# Reshaping a nanobody against sirohydrochlorin cobaltochelatase

Our target is sirohydrochlorin cobaltochelatase from Methanosarcinales: MDEIGILVMGHGSKLPYNKEIVESVAKNLAKKHDIRVQTAYMGMNEPSIEEGLRMLAETGVKRIVAVPIFLAHGVHTLKDIPRVLGVSEGKTESITVNGNTVEVSYAGPLGADERIADIAFSRVQEVL

Our starting nanobody, numbered sequentially along its chain: QVQLQESGGGLVQAGGSLRLSCTTSGLISGIEDMSWFRQAPGEEREFVGAIEWKNGATDYADSVKGRFTISRDNAKNTFYLQMNSLKTEDTAVYYCAALVNDPDYPNLYHFYWGQGTQVTVSS

Computed backbone of the complex, before any changes:
């Protein structure tokens, strides 16, 4: 299999919390899978999604999977991010970055995963 | 960049112990975890355990919990894997690895790898 990189995308915020979550997810993905992982943000934080995509492509990966750290679909995941990536959800497109061809796939948000309920219950327990 | 060198591998009988060492050199700013991986012949490289750089928290694969311990010696810039109660299935090349947030690429996470040291556990 060609070398794969992951672009972990967050909304971005002036407050530190979104960046902290996105960085934690990126670190744990890299740690568990031995995959290059780049963070990126829609705004407020660096790098932007465009910059992150370019930087990850420059590491020599052949395929990038862009994953949004969002709970559910919304305007950002359905319109803004696909427009910036040039790739619709669940699709793969070849793009050229500084003369290098890279395949980019756009994954869905976290969605209705039962592991989220486990996390929520942990939060409940912390205030009991 | 970060350079990693393992030592301490060798031949040991089942039930025995070995201590692997990993020394780090070069630029170590940006290190998130120091990790151990292993690879048996014809198998994929697998996570063994890690120690977080800043807080010292450890994490281990289920197959080695209770038998293996990761520690560090800040004075010697050295990380250790203490392997006790060794089994023949622990036979592998053991790699020291540094998970970094790359200083040249903001928020790019990846590993730097050592060369590996052979551990052979005989019955």
């Amino acid at each position: 299999m060609d070398e794969i990189g992951i672009l972990v995308m967050g909304h971005g915020s002036k407050l530190p919390y979104n960046k902290e979550i996105v960085e934690s997810v990126a670190k744990n993905l890299a740690k568990k899978h031995d995959i290059r992982v780049q963070t990126a943000y829609m705004g407020m934080n660096e790098p932007s999604i465009e910059e992150g995509l370019r930087m990850l492509a420059e590491t020599g990966v052949k395929r990038i999977v862009a994953v949004p750290i969002f709970l559910a679909h919304g305007v950002h995941t359905l319109k803004d991010i696909p427009r910036v990536l040039g790739v619709s959800e669940g699709k793969t497109e070849s793009i050229t970055v500084n003369g290098n061809t890279v395949e980019v796939s756009y994954a869905g948000p976290l969605g209705a995963d039962e592991r989220i309920a486990d996390i929520a219950f942990s939060r409940v327990q912390e205030v009991l | 960049q970060v350079q990693l060198q393992e030592s301490g591998g060798g031949l040991v009988q089942a039930g025995g112990s070995l201590r692997l060492s990993c020394t780090t050199s070069g630029l170590i700013s940006g290190i998130e975890d120091m990790s151990w991986f292993r690879q048996a012949p014809g198998e994929e490289r697998e996570f063994v355990g890690a120690i977080e750089w800043k807080n010292g928290a450890t994490d281990y694969a289920d197959s080695v919990k209770g038998r293996f311990t990761i520690s560090r010696d800040n004075a010697k810039n050295t990380f250790y894997l203490q392997m006790n109660s060794l089994k023949t299935e622990d036979t592998a090349v053991y790699y020291c690895a540094a998970l970094v947030n790359d200083p040249d690429y903001p928020n790019l996470y990846h590993f730097y790898w050592g060369q590996g040291t052979q551990v052979t556990v005989s019955s």

The structures here are computed rather than measured, so take every effect on binding as a prediction.

## N107E+L108Y+Y109H

Our first trial, N107E+L108Y+Y109H, is computed to be strongly unfavorable. In the starting binder's CDR3, Asn107 and Tyr109 pair backbone to backbone with the target's strand at Thr39 and Val37, while Leu108 rests on its Gln38. The variant has no reliable pose. Perhaps Glu107 repels the target's Glu23, to which the asparagine hydrogen-bonds.

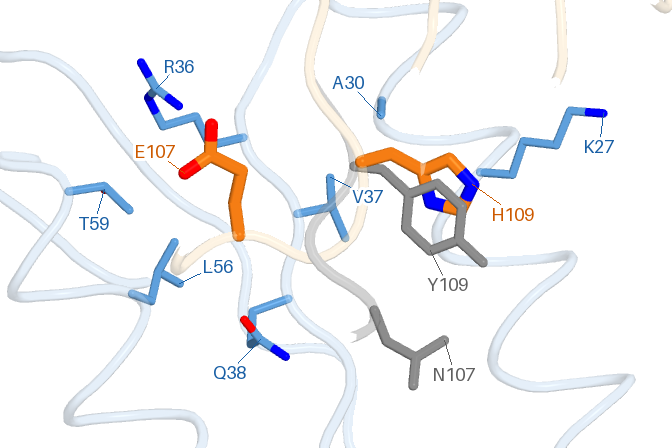
N107E and Y109H overlaid on the earlier pose near target Lys27 and Val37, with old side chains gray, new ones orange and target residues blue. Throughout, dashed lines are the polar contacts of just the one model drawn; only those that persist from model to model count as bonds in the text.

## A50K+Y109I+F111Y

With A50K+Y109I+F111Y, the binder is far less likely to bind, by the model. Its Ala50, in CDR2, only grazes the target's Lys31, so a lysine there may bring like charges together. We also replace the rings lying against target Ala26, Lys27, Lys31 and Asp34. No convincing complex emerges to tell us which mutation matters.

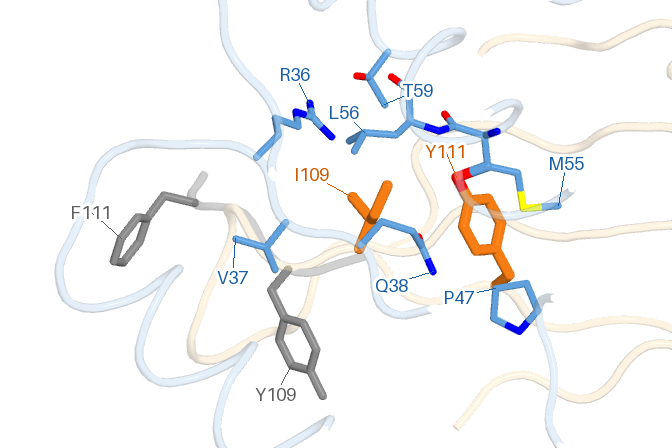
Y109I and F111Y with target Arg36, Val37, Gln38 and Met55.

## E32G+N107H+F111S

E32G+N107H+F111S is predicted to be neutral. Binder Glu32, in CDR1, and Asp33 both lose salt bridges to target Lys27. Meanwhile, the binder's His107 keeps the strand pairing and reaches target Glu46 and Pro47, and its Ser111 hydrogen-bonds to the backbone of target Ala30. Gains and losses may cancel, and we keep the starting design.

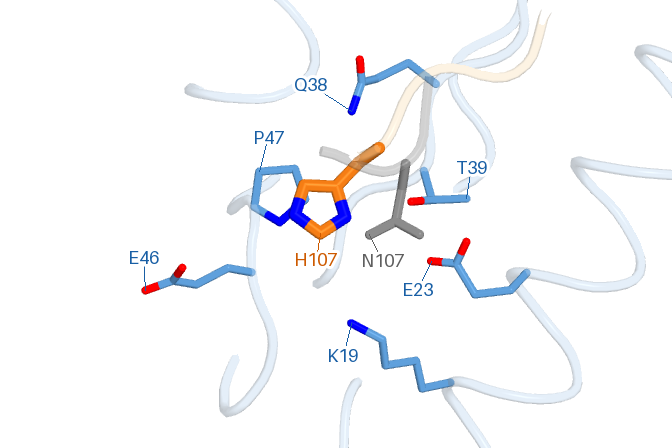
N107H beside target Gln38, Thr39, Glu46 and Pro47.

## E32L+D33L+L99D

Next comes E32L+D33L+L99D, which is expected to reduce affinity sharply. Two binder acids that pair with target lysines become leucines, while CDR3's Leu99, which lies against target Lys27 and Lys31, becomes an acid. The model cannot place this variant reliably. Those lysines plausibly need charged partners at their tips and nonpolar cover along their stems.

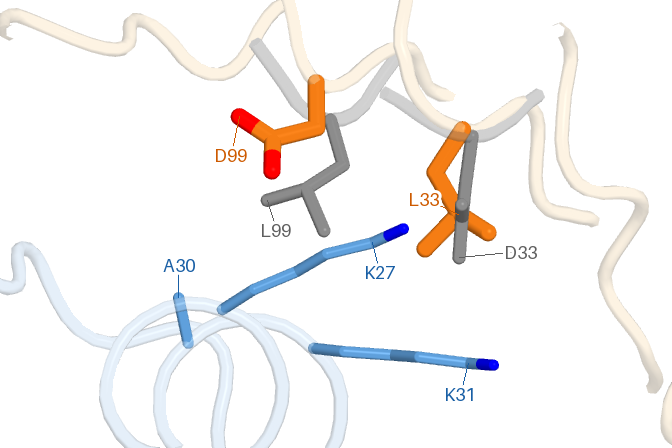
L99D and D33L overlaid on the earlier pose, with target Lys27, Ala30 and Lys31.

## D59N+Y105F+L108G

D59N+Y105F+L108G is inferior by the score. Binder Asp59, in CDR2, gives up the charge that pairs with target Lys31. Binder Tyr105, over target Met55, loses its hydroxyl, and Leu108 loses its whole side chain. Without a trustworthy pose, we can only suspect lost attraction and packing.

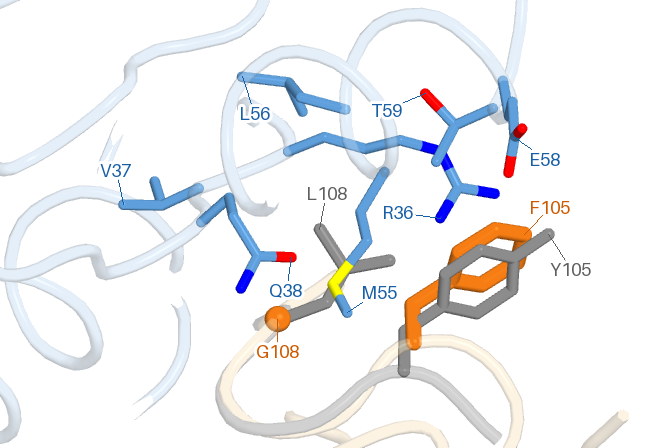
Y105F and L108G with target Gln38, Met55 and Glu58.

## D59Q+L99I+Y105F

For D59Q+L99I+Y105F, the computed effect is very unfavorable, and the pose is again uncertain. These mutations look mild, but they neutralize binder Asp59 once more and move the branch point of the side chain covering target Lys27 and Lys31. Y105F recurs too, so we cannot single out a cause.

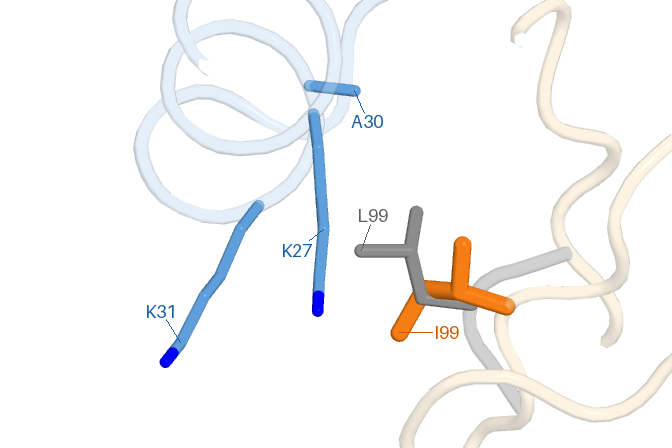
L99I overlaid on the earlier pose beside target Lys27, Ala30 and Lys31.

## E32Q+D59G+Y109I

The model makes E32Q+D59G+Y109I less likely to bind. We remove the binder's Glu32 and Asp59 charges, which face target Lys27 and Lys31, along with its ring at 109. No dependable pose results, though weaker attraction to the target's basic helix is a reasonable guess.

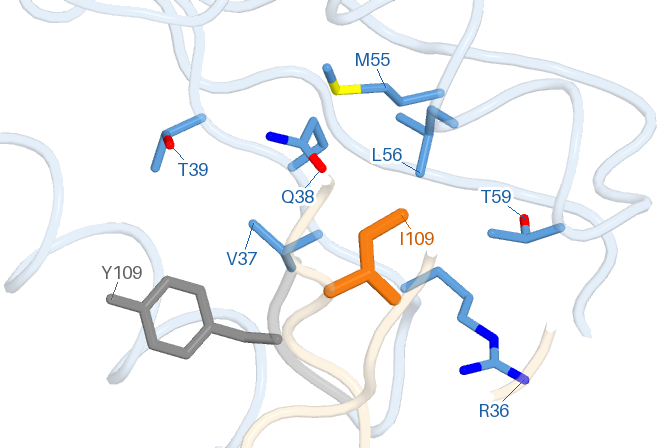
Y109I with target Arg36, Val37, Gln38 and Thr39.

## F111N

F111N is expected to enhance affinity greatly. The binder's phenylalanine lies against target Lys31 and Asp34, whereas asparagine hydrogen-bonds to the backbone of target Ala30. Near the end of a helix, backbone carbonyls often lack partners, which may explain the preference. Binder Tyr105 and Leu108 also gain contact with target Thr59 and Arg36, although the Asp33–Lys27 and Asn107–Glu23 links from binder to target disappear. This becomes the best design so far.

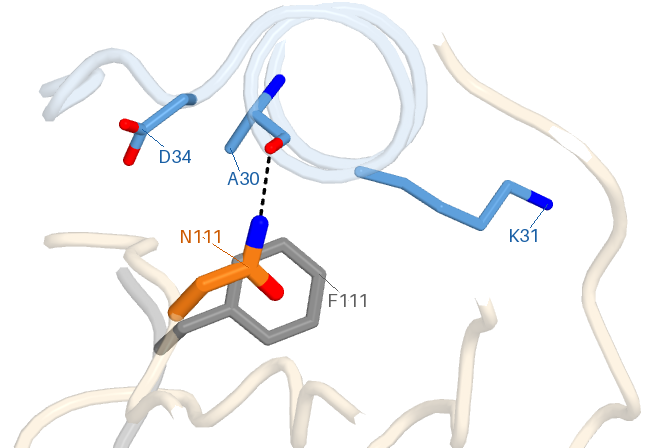
F111N beside target Ala30, Lys31 and Asp34.

## E32V+W53L+H110Y

Building on that, E32V+W53L+H110Y is expected to leave affinity about unchanged. The pose shifts, and binder position 110 leaves target Arg36 to hydrogen-bond with the Lys31 backbone. Binder Val32 cannot form a salt bridge to target Lys27, but the binder's Asp33 and Glu52 step in, apparently compensating. Position 53 makes no lasting contact either way. We keep none of these mutations.

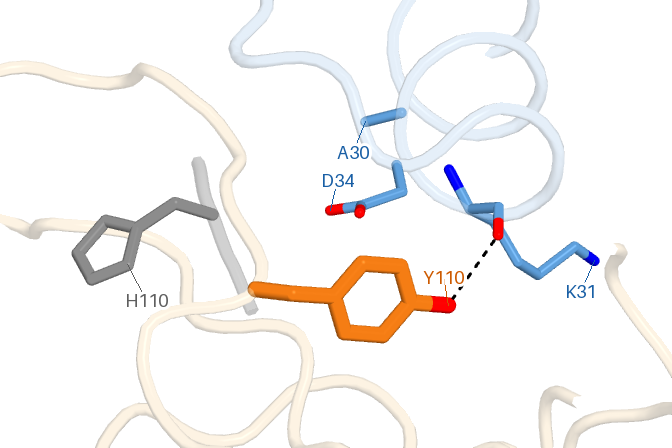
H110Y near target Ala30, Lys31 and Asp34, with the old binder overlaid on the new pose.

## D59N+L99F+Y109F

D59N+L99F+Y109F is predicted to be deleterious. Both new binder phenylalanines preserve their predecessors' contacts. Binder Asp59, however, pairs with target Lys32 in the best design so far, and asparagine loses that link. This is a likely contributor, though the binder's Glu32, Asp33 and Phe47 also lose packing against target lysines.

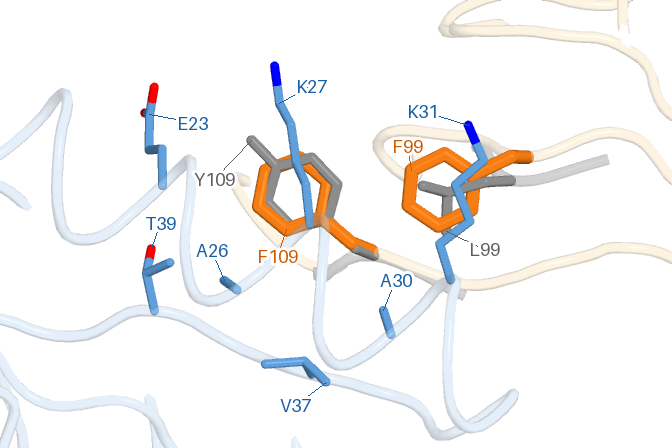
Y109F and L99F with target Ala26, Lys27, Ala30 and Lys31.

## N107G+L108M+H110Y

N107G+L108M+H110Y is far superior by the score. Binder Gly107 keeps the strand pairing and adds a backbone hydrogen bond to target Thr39. Binder Met108, longer and more flexible than leucine, still touches target Arg36 and Gln38 but now reaches Met55, Leu56 and Thr59. Binder Tyr110 stays on target Arg36, and Tyr105 gains a hydrogen bond to target Glu58. A closer fit seems the likely reason, though we cannot divide the credit. We carry all three mutations forward.

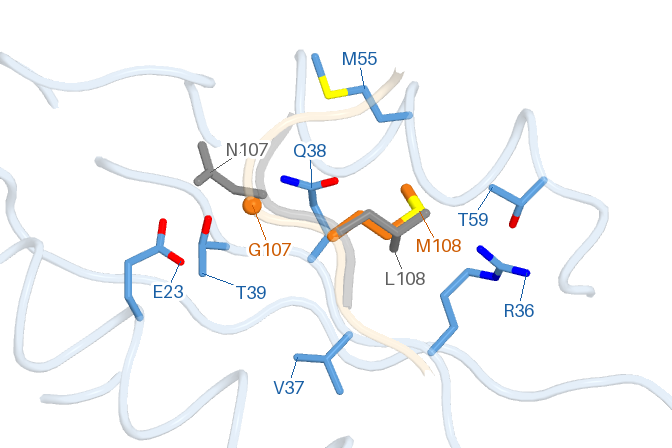
L108M and N107G with target Gln38, Thr39, Met55 and Thr59.

## D102P+G107F+Y109R

Now take D102P+G107F+Y109R, which is computed to be unfavorable. Binder Phe107 reaches target Glu46, Pro47 and Met55, and binder Arg109 forms a salt bridge with target Glu23. Yet position 109 stops covering target Ala26, and the binder's Leu99 and Tyr105 let go of target Lys27 and Glu58. Binder Pro102 sheds only a faint contact with target Arg36. Evidently, new contacts need not repay what they displace.

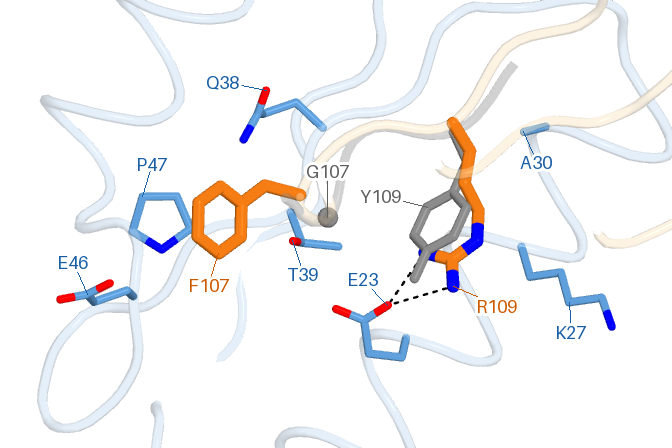
Y109R and G107F with target Glu23, Lys27, Glu46 and Pro47.

## G30L+N101L+Y109W

With G30L+N101L+Y109W, the predicted effect is beneficial. Binder Trp109 retains the packing on target Ala26 and Lys27 and the pairing with Val37, and adds a hydrogen bond to Glu23. Target Lys27 swaps its salt bridge from binder Glu32 to Asp33, and framework Arg45 pairs with target Asp34. Neither new leucine holds a target contact, so tryptophan is the likeliest contributor, though it is not tested alone. All three enter the best design so far.

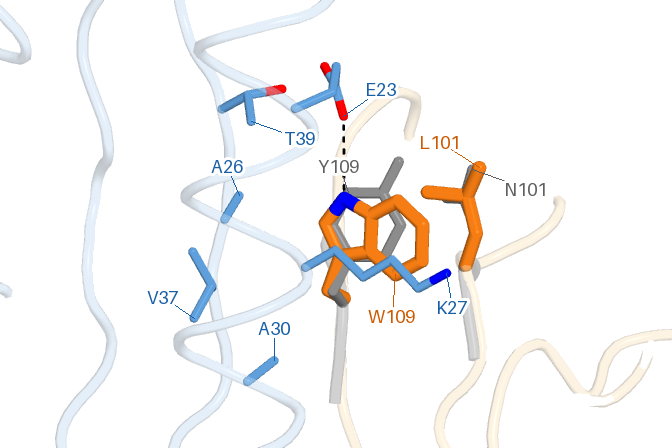
Y109W and N101L with target Glu23, Ala26, Lys27 and Val37.

## G107Y+W109Y+N111W

G107Y+W109Y+N111W is expected to reduce affinity substantially, and it yields no credible pose. We replace the binder's tryptophan bonded to target Glu23 and put bulky rings where small residues meet target Thr39 and Ala30. Crowding and lost hydrogen bonds could both contribute.

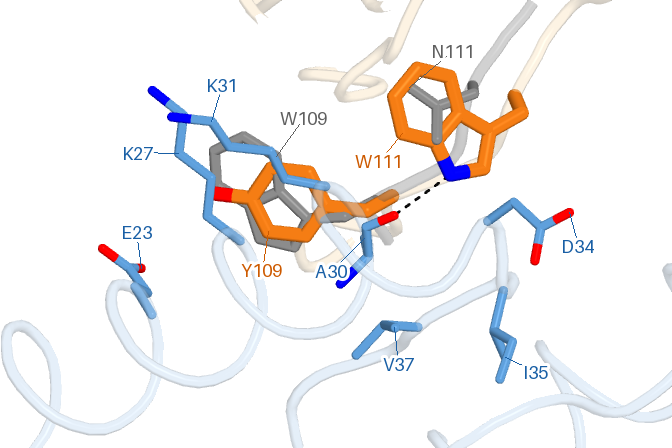
W109Y and N111W with target Glu23, Lys27, Ala30 and Asp34.

## G107L

On its own, G107L is predicted to be deleterious. The binder's leucine keeps the backbone pairing with target Thr39 and packs against target Glu23, but binder Trp109 loses its hydrogen bond to that glutamate. We can infer that this side chain intrudes on an arrangement that glycine leaves undisturbed.

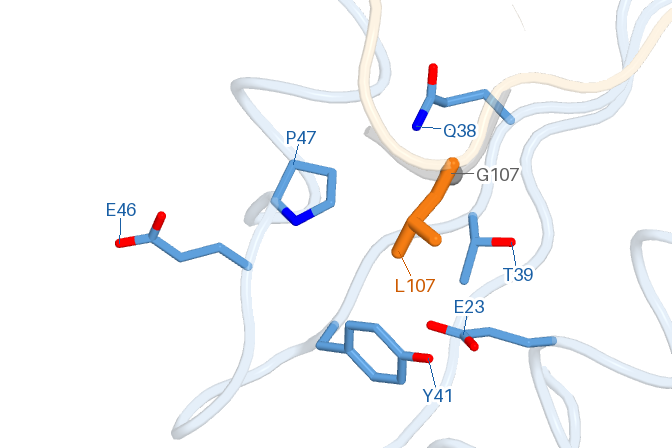
G107L beside target Glu23, Gln38 and Thr39.

## L99M+G107H+Y110A

L99M+G107H+Y110A is much less likely to bind, by the model. We fill binder position 107 again, alter the side chain covering target Lys27, Ala30 and Lys31, and remove the ring on target Arg36. Histidine at 107 appeared in a neutral trial earlier, but with different neighbors, and the pose here is too uncertain to assign blame.

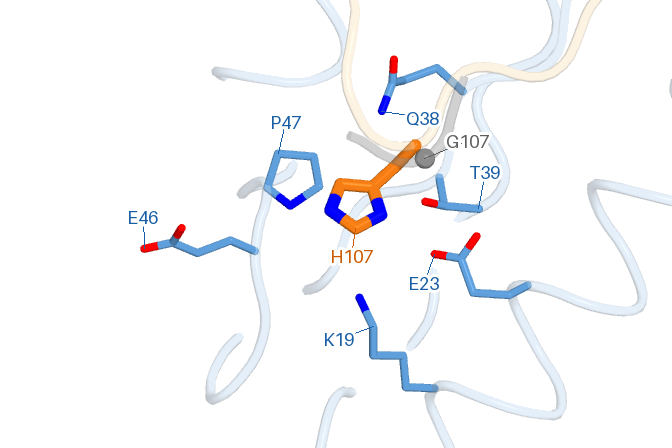
G107H near target Glu23, Gln38, Thr39 and Pro47.

## The resulting design

The overall best carries G30L+N101L+N107G+L108M+Y109W+H110Y+F111N. It is far superior to the start by the score, and its interface is predicted with confidence.

Its sequence is: QVQLQESGGGLVQAGGSLRLSCTTSGLISLIEDMSWFRQAPGEEREFVGAIEWKNGATDYADSVKGRFTISRDNAKNTFYLQMNSLKTEDTAVYYCAALVLDPDYPGMWYNYWGQGTQVTVSS

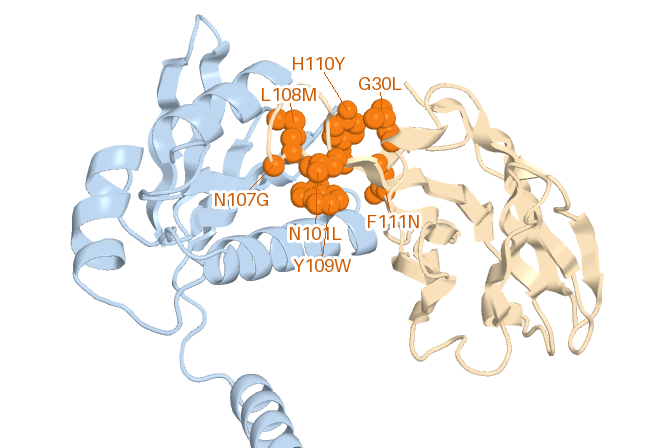
The final complex, with the target pale blue, the binder pale orange and side chains that differ from the start as orange spheres.

## What this target wants

So what do the predictions favor? First, they favor a CDR3 whose backbone, at binder positions 106, 107 and 109, hydrogen-bonds along the target's Val37–Thr39 strand. In the final setting, glycine suits 107 better than leucine. Binder 108 is well served by a long, flexible hydrophobic side chain reaching target Met55 and Leu56, and 109 by an aromatic that covers target Ala26 and Lys27 while donating a hydrogen bond to Glu23. Binder tyrosines at 105 and 110 add contacts with target Met55, Glu58 and Arg36. These preferences at 105 and 108–110 rest on combined mutations.

Second, they favor a small hydrogen-bond donor at binder 111, facing the backbone of target Ala30. Asparagine there is the only predicted gain isolated to one mutation.

Third, they favor binder acids at 33, 52 and 59 opposite target Lys27, Lys31 and Lys32, with Leu99 as nonpolar cover. Binder Glu32 appears more dispensable, while framework Arg45 and Trp113 engage target Asp34.

The predictions argue against bulk at binder 107 or 111, neutralizing Asp59, and giving up the ring at 109, although most of those warnings also come from mutations made together.